# An antibody on the helical face of a cobalt transporter

The surface that the antibody covered was helical and largely polar. Histidines and glutamates lay along one stretch, while a neighboring stretch ran from an exposed proline past aspartates and small side chains to a lysine. It belonged to a cobalt transporter from Butyrivibrio, possibly just one domain of that protein.

Target sequence: MSEHEHHHHEHGSIDSPEKLKALLHHMYHHNEEHTEELHAIVHALEDQGSPDLAAKVSQAIDEYTKGNKLLDETLKELP

Starting antibody Fv: VH: QVQLQQSGTELKKPGASVKISCKATGYTITSAYVEWIKQRPGHGLEWIGEIFLGNGIINYNENFKGKATFTANTSSNTVYMQLSSLTSEDSAVYYCARGLRSPGMNYWGQGTLVTVSA VL: DIVMTQSQKFMSTSVGDRVSVTCKASQNLYGRFAWYQEKPGQSPKTLIYSTSNRRSGVPDRFTGSASGTDFTLTITNVQSEDLAEYFCQQSLEVPLTFGGGTKLEIK

Predicted complex (target, then binder):
Amino acid sequence: MSEHEHHHHEHGSIDSPEKLKALLHHMYHHNEEHTEELHAIVHALEDQGSPDLAAKVSQAIDEYTKGNKLLDETLKELP
Amino acid sequence: QVQLQQSGTELKKPGASVKISCKATGYTITSAYVEWIKQRPGHGLEWIGEIFLGNGIINYNENFKGKATFTANTSSNTVYMQLSSLTSEDSAVYYCARGLRSPGMNYWGQGTLVTVSA
Amino acid sequence: DIVMTQSQKFMSTSVGDRVSVTCKASQNLYGRFAWYQEKPGQSPKTLIYSTSNRRSGVPDRFTGSASGTDFTLTITNVQSEDLAEYFCQQSLEVPLTFGGGTKLEIK
Repeated sequence: MSEHEHHHHEHGSIDSPEKLKALLHHMYHHNEEHTEELHAIVHALEDQGSPDLAAKVSQAIDEYTKGNKLLDETLKELP
Repeated sequence: QVQLQQSGTELKKPGASVKISCKATGYTITSAYVEWIKQRPGHGLEWIGEIFLGNGIINYNENFKGKATFTANTSSNTVYMQLSSLTSEDSAVYYCARGLRSPGMNYWGQGTLVTVSA
Repeated sequence: DIVMTQSQKFMSTSVGDRVSVTCKASQNLYGRFAWYQEKPGQSPKTLIYSTSNRRSGVPDRFTGSASGTDFTLTITNVQSEDLAEYFCQQSLEVPLTFGGGTKLEIK
């Protein structure tokens, strides 16, 4: 696991189609990585005897998945 | 130690109804979906529907609308599925399962055999 | 509805072999995919969740992978206890749908 996987951006204005697409692509992959990490948390909570807390985290994953799907669709529609 | 315990085998005549119980231990039944699955020999697994008691969502597979009805008793940590107007096509093993969209249906009941014959 | 297709209904293999069970989804699932194992006389249980993650207690000879909408469960060094039916399932949208299943026989 890389110690610097969660990058923070400092961006100027979104002043070109190429810059817009690059930023959205980065944000989409960043959100996918976070969603993946939550699966491990669900597993840990299940294994530690906290299935109700695991279920709450799983519901959060469901909401992130819906958001990630919309970002993916937006990326595919950009020129 | 999450566990789902289902009611026992049912022998029914065509036109009757049946009510299958699914009692959860080791978790609060309102915290996750309860999924219902039908399995007939040669037909694989067929999703009947689900209930999420935490917010009152019920989703039925269109093929089971009017056939299956879900109810619950939260104080006994139990969900029920009723099948109405039974035919021989309803003869199957029926499972309940604790459902999460991730990691999926990770705890299943032992199954309830329903046999419908004249 | 999202269609899950397992084109192989039956497979036969020998102890020690490598076998692959395949499943095709009708659309992108965004990781909302699982493999289930149903041994004779037992309820189904999750093997693999989120495409490639093994559930605790599943031997590392079970591996899940995907290419686009094509999903594969690979079993290496097959053991006699792997005699089961294997189902894929999507959990992206209701109605939740299963593949038709693949029965694995072991000689």

Nobody measured binding; all structures and outcomes here were computed. H: and L: mark the antibody's heavy and light chains, each numbered sequentially rather than by an antibody scheme, and unprefixed residues belong to the target. Each mutant was built on, and compared with, the working design, meaning the best one up to that point.

## The central face and the loops around it

H:F52K replaced a CDR-H2 phenylalanine that grazed Q59. The thing to know about this edit is that it left the predicted interaction about the same. Lysine also just brushed Q59, and although H:S31 lost its backbone hydrogen bond to that residue, the ring seemed to contribute little. The edit was not kept.

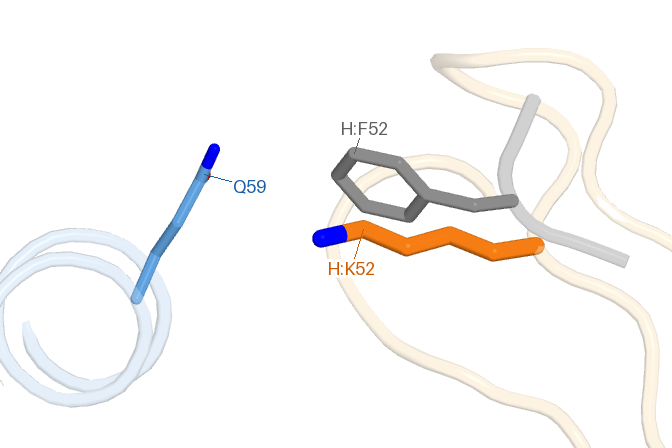
H:F52K beside Q59, with the old side chain gray, the new one orange and target residues blue, as in all the close-ups. Here and below, any dashes link polar atoms that lie close in one sampled model; the text counts only contacts that most of the models share.

In H:L100F/H:S102K/H:N106D/L:R54Y, the old leucine had rested on A55 and S58, the serine had hydrogen-bonded to H39 and S58, the asparagine had bonded to E46, and the arginine had skimmed H43. As a result of these edits, predicted affinity fell sharply. No reliable pose emerged. Crowding in CDR-H3 or an aspartate facing E46 might have been responsible, but the causes could not be separated.

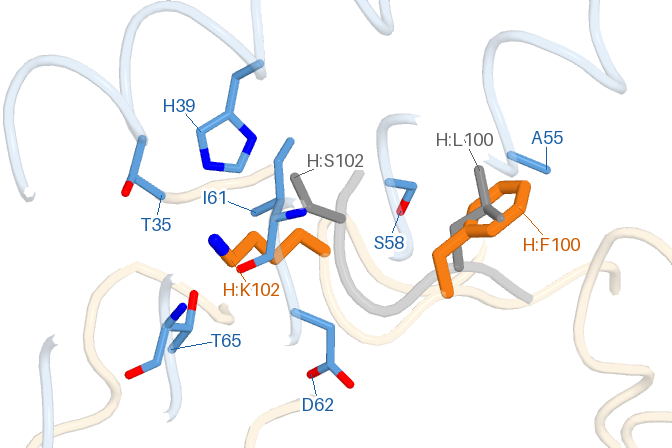
H:S102K and H:L100F laid onto the earlier pose, near H39, A55, S58 and D62.

L:R32M changed a CDR-L1 arginine that hydrogen-bonded to H39 and T65 and lay against T65. Relative to the working design, this mutant was predicted to bind better. Methionine packed on I61 and T65; H:S102 settled against H39 and I61, and L:S56 bonded to H43, while L:S50 lost its bond to H39. A flexible nonpolar chain probably suited this patch better than a charge, which is costly to shield from water. This became the working design.

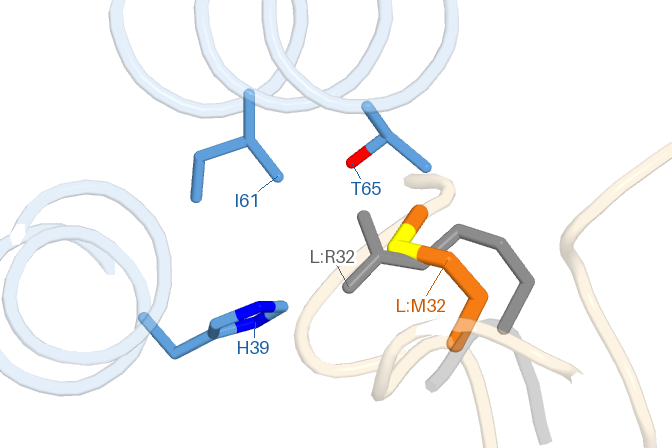
L:R32M with H39, I61 and T65.

## The flanks of the site

H:S31P removed a CDR-H1 serine that hydrogen-bonded to D52 and, through its backbone, to Q59. The mutant's predicted affinity came out behind that of the working design. Proline merely leaned on D52, H:T28 lost its backbone bond there, and H:V2 and H:Y27 came off P51. Having no hydroxyl and a constrained backbone, proline probably unsettled the whole loop.

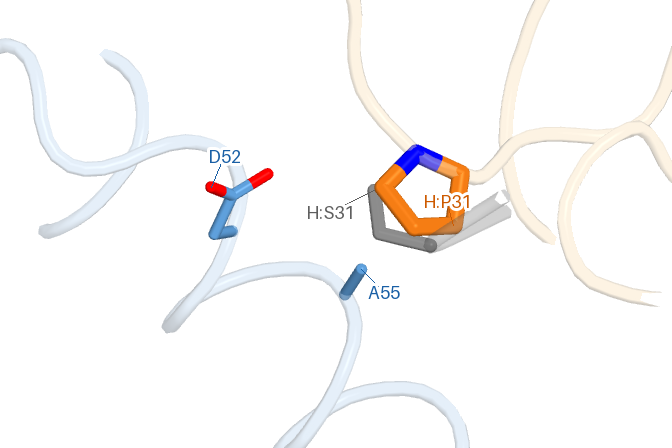
H:S31P next to D52 and A55.

H:G26V/H:T28H/L:Q27Y/L:Y30L altered both flanks. H:G26 and L:Q27 had lightly touched P51 and K69 respectively, H:T28 had hydrogen-bonded to D52, and L:Y30 had packed on K69 and D72 while bonding to D72. The model suggested that these edits left affinity far lower than before. It could not place the antibody with confidence, perhaps because hydroxyls serving aspartates had gone from both ends at once.

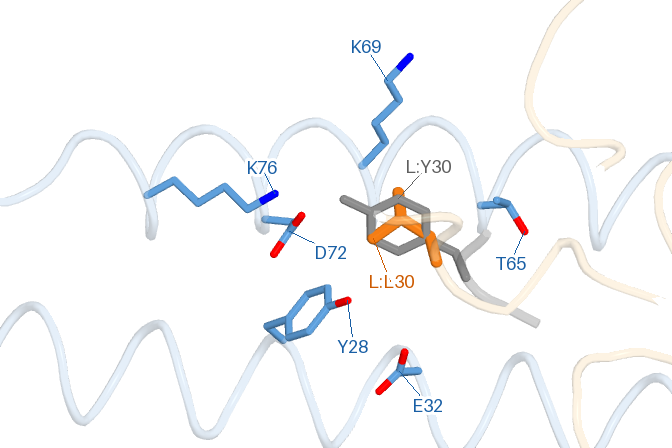
L:Y30L among Y28, T65, K69, D72 and K76.

L:S52K replaced a CDR-L2 serine with no lasting target contact. In the prediction, this edit essentially left the interaction alone. Lysine barely reached E36, suggesting that an opposite charge offers little without a settled partner. The serine stayed.

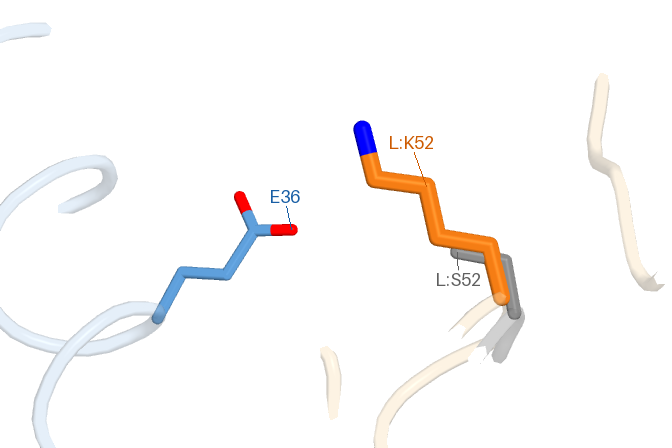
L:S52K near E36.

## CDR-H3 at H39, with neighboring loops

H:P103R exchanged a CDR-H3 proline that sat against V42. With this edit, predicted affinity increased. Arginine packed on H39 and V42 and hydrogen-bonded to H39, including its backbone. H:S102 gave up its hold on H39 and S58, but L:S50 bonded to H39, the H:L100 backbone bonded to S58, and H:F52 packed on Q59. Arginine probably worked by combining a long stem for packing with a tip rich in hydrogen-bond donors. The edit was carried forward.

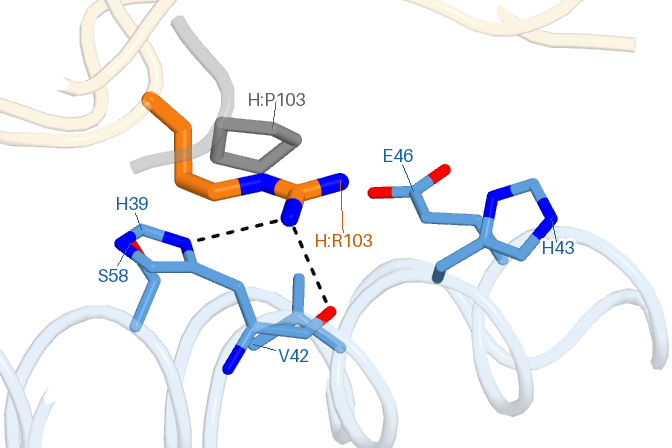
H:P103R with H39, V42, H43, E46 and S58.

H:S31F/H:R101G/H:R103F/L:M32Y replaced that arginine, along with the serine bonded to D52, the arginine lying on D62 and the methionine on T65. Compared with the working design, the mutant was expected to bind worse. H:F103 spread across H39, V42, S58 and I61, and L:Y32 hydrogen-bonded to D62 and T65. However, the phenylalanines could not bond to D52 or H39 as their predecessors had, and glycine hardly touched D62. The new contacts apparently failed to repay these losses.

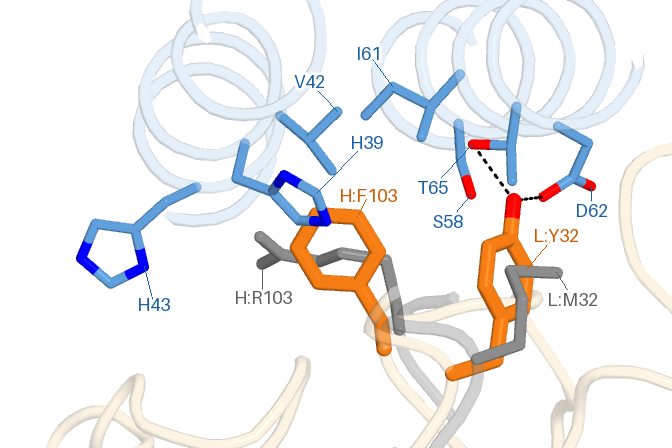
H:R103F and L:M32Y beside H39, V42, I61, D62 and T65.

## CDR-H1, CDR-H2 and CDR-L1

H:S31P was tried again, now alongside H:R103, with the serine still bonded to D52 and Q59. Its computed affinity came out far behind the working design's. This time no dependable pose was found, consistent with the loop needing serine's hydroxyl or its backbone freedom.

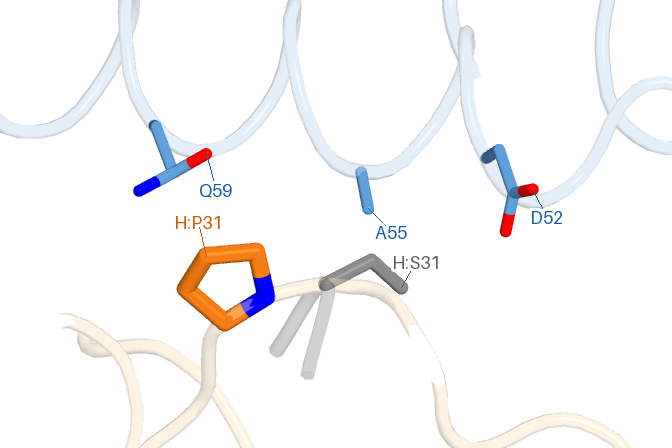
H:S31P with D52, A55 and Q59.

H:N55L changed a CDR-H2 asparagine that had no persistent contact with the target. The model suggested that this left affinity much lower than before. The pose became uncertain, which the contacts did not explain. Asparagine often stabilizes turns, so the shape of the loop may have mattered.

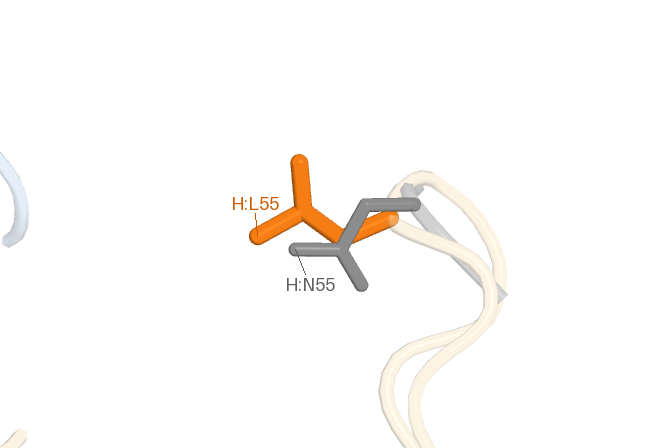
H:N55L laid onto the earlier pose, with no target residue close enough to draw.

L:Y30I replaced the tyrosine that lay on K69 and D72 and hydrogen-bonded to D72. The point to take from this edit is that it weakened the modelled interaction. Isoleucine packed on T65 and K69 but missed D72, and L:S50 let go of E36 and H39, although H:N106 regained a bond to E46. Tyrosine's reach and hydroxyl probably secured this end of the site.

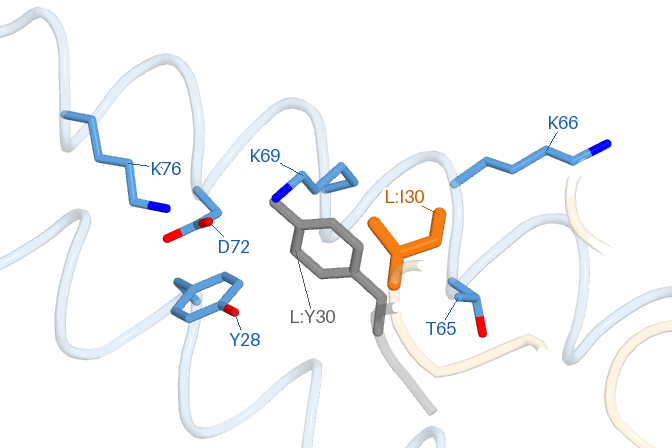
L:Y30I near T65, K69 and D72.

H:S31R put arginine in place of the serine bonded to D52 and Q59. As a result, predicted affinity dropped steeply. Arginine touched D52 without bonding to it and brought its positive charge close to K56, while H:V2 and H:R98 lost contacts with P51. As with proline and phenylalanine, the missing hydroxyl was a likely cost, here compounded by repulsion.

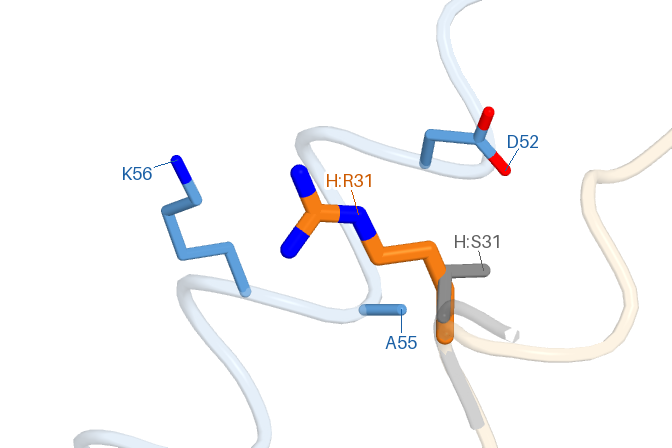
H:S31R beside D52, A55 and K56.

## Heavy- and light-chain contacts across the face

In H:R98Y/H:N106S/L:N28W/L:Y49V, the old arginine had hydrogen-bonded to the P51 backbone, H:N106 had grazed E46, L:N28 had grazed K76, and the framework tyrosine had packed on H39. Relative to the working design, the mutant was predicted to bind far worse. None of the replacements held a steady contact, and H:T28 and H:S31 lost their bonds to D52. Fresh packing by H:I29 on P51 and H:S102 on I61 apparently could not compensate.

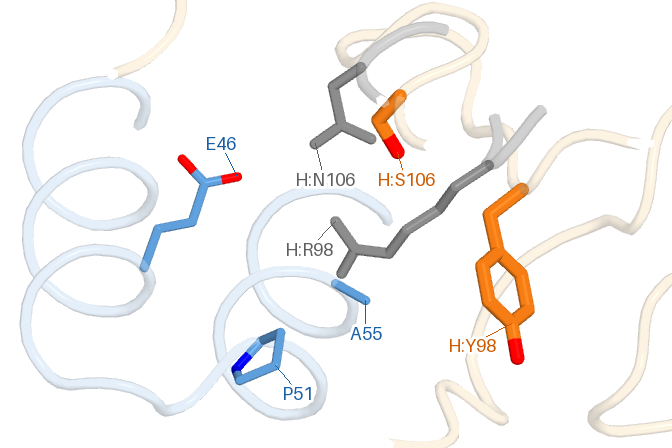
H:R98Y and H:N106S with E46, P51 and A55.

H:Y27W/H:S31L/H:S102Y/L:S50D changed the tyrosine on P51, the serine bonded to D52, a serine loosely touching H39 and its surroundings, and the serine bonded to E36 and H39. This mutant's expected affinity trailed the working design's by a wide margin. The pose shifted. Tryptophan stayed on P51 and H:Y102 made only glancing contacts; leucine packed on D52 and K56 but lost the bond to D52. L:D50 disengaged, possibly repelled by E36, though no single edit could be blamed.

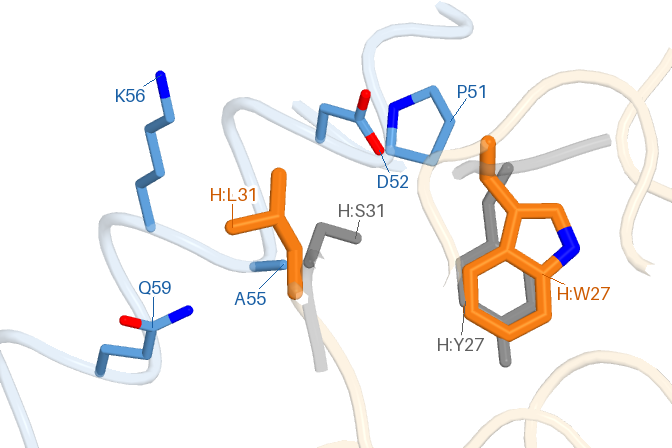
H:S31L and H:Y27W near P51, D52, K56 and Q59.

H:R101K/H:Y107F/L:Y30S/L:S50A involved the arginine on D62, a tyrosine with no steady contact, the tyrosine bonded to D72 and the serine bonded to E36 and H39. The model put affinity lower than before. Lysine still lay on D62 and phenylalanine stayed clear of the target, but L:S30 reached only K69 and alanine scarcely touched H39. The lost light-chain hydrogen bonds were the likeliest cause.

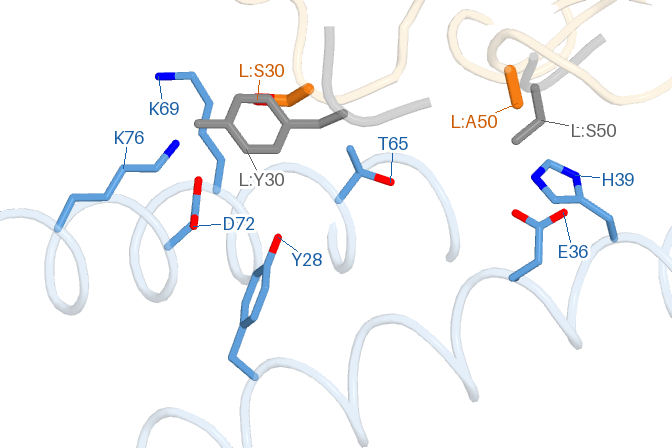
L:Y30S and L:S50A with E36, H39, K69 and D72.

## The rim and the H39 patch

L:N28G removed a CDR-L1 side chain that just brushed K76. What matters here is that the predicted interaction was roughly unchanged. Glycine made no stable contact, and H:N106 picked up a bond to E46. The touch on K76 seemed dispensable, and the edit was not adopted.

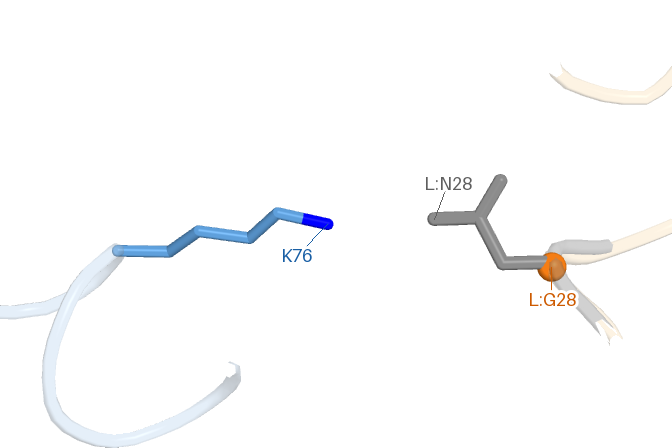
L:N28G near K76.

H:Y27W/H:F52L/H:G54D/L:R55Y changed the tyrosine on P51, the phenylalanine on Q59 and two residues without steady target contacts. Following these edits, computed affinity rose. Tryptophan packed on P51, leucine only skimmed Q59, H:D54 and L:Y55 stayed off the target, and L:S50 lost its bond to H39. These contacts did not explain the gain. A broader ring against proline was one possibility, but H:Y27W was never tested alone and had also appeared in a much poorer mutant. All four edits entered the working design.

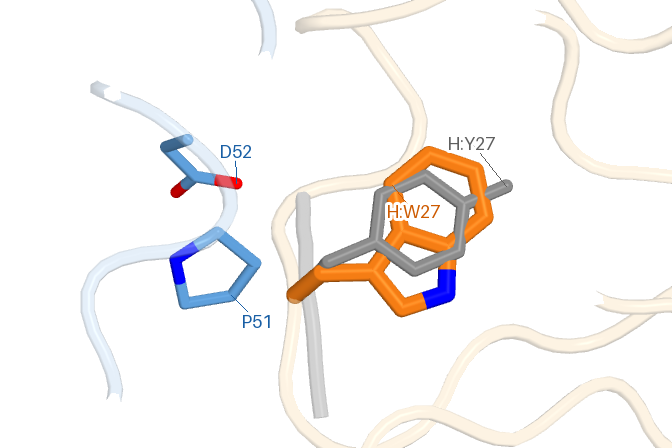
H:Y27W with P51 and D52.

H:R103N shortened the residue that packed on H39 and V42 and bonded to H39, including its backbone. Against the working design, this mutant was predicted to bind worse. Asparagine kept the packing and a hydrogen bond to H39 but no longer bonded to the backbone, and gains by H:L52 at Q59 and L:S50 at H39 did not offset this. Proline and phenylalanine had also lacked that backbone bond, suggesting that arginine's reach mattered. The arginine stayed.

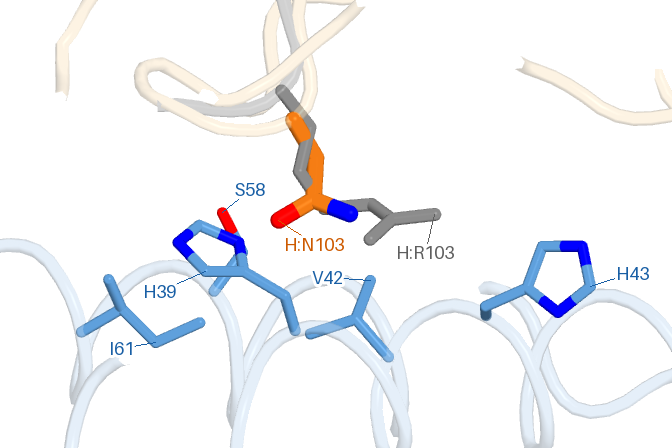
H:R103N beside H39, V42, H43, S58 and I61.

## What this surface wanted

The best design overall carried H:Y27W/H:F52L/H:G54D/H:P103R/L:R32M/L:R55Y. It had a confidently modelled interface and was predicted to bind far better than the starting antibody.

Final sequence: VH: QVQLQQSGTELKKPGASVKISCKATGWTITSAYVEWIKQRPGHGLEWIGEILLDNGIINYNENFKGKATFTANTSSNTVYMQLSSLTSEDSAVYYCARGLRSRGMNYWGQGTLVTVSA VL: DIVMTQSQKFMSTSVGDRVSVTCKASQNLYGMFAWYQEKPGQSPKTLIYSTSNRYSGVPDRFTGSASGTDFTLTITNVQSEDLAEYFCQQSLEVPLTFGGGTKLEIK

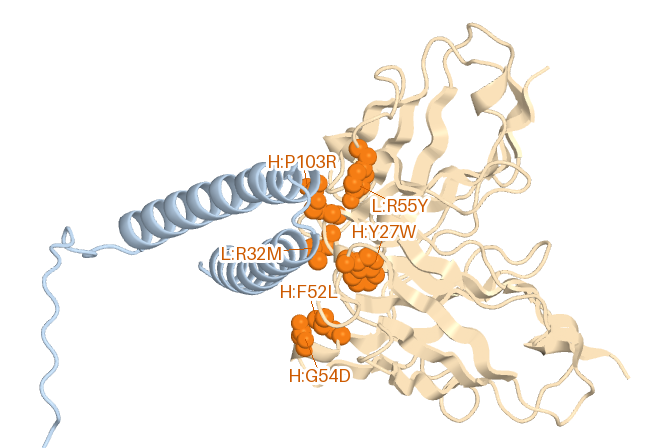
The final complex, with the target pale blue, the binder pale orange and side chains that differ from the start as orange spheres.

At the center, the predictions favored a long hydrogen-bond donor, arginine, at H:103 against H39 and V42, and nonpolar methionine over arginine at L:32 by T65. On the flanks they favored hydroxyls facing aspartates: small serine at H:31 for D52 and far-reaching tyrosine at L:30 for D72. These preferences had support from single edits.

Other contacts were retained without being tested alone. They included an aromatic ring at H:27 on P51, H:T28 bonding to D52, H:R98 bridging E46 and the P51 backbone, H:L100 on A55 and S58, H:R101 on D62, and L:Y49 and L:S50 at H39, with the serine also bonding to E36.

The predictions disfavored proline or bulk at H:31, especially a positive charge near K56, as well as shorter side chains at H:103 or L:30 and leucine at H:55, despite that position's lack of contacts. Lysines at the rim, at H:52 or L:52, offered no predicted gain.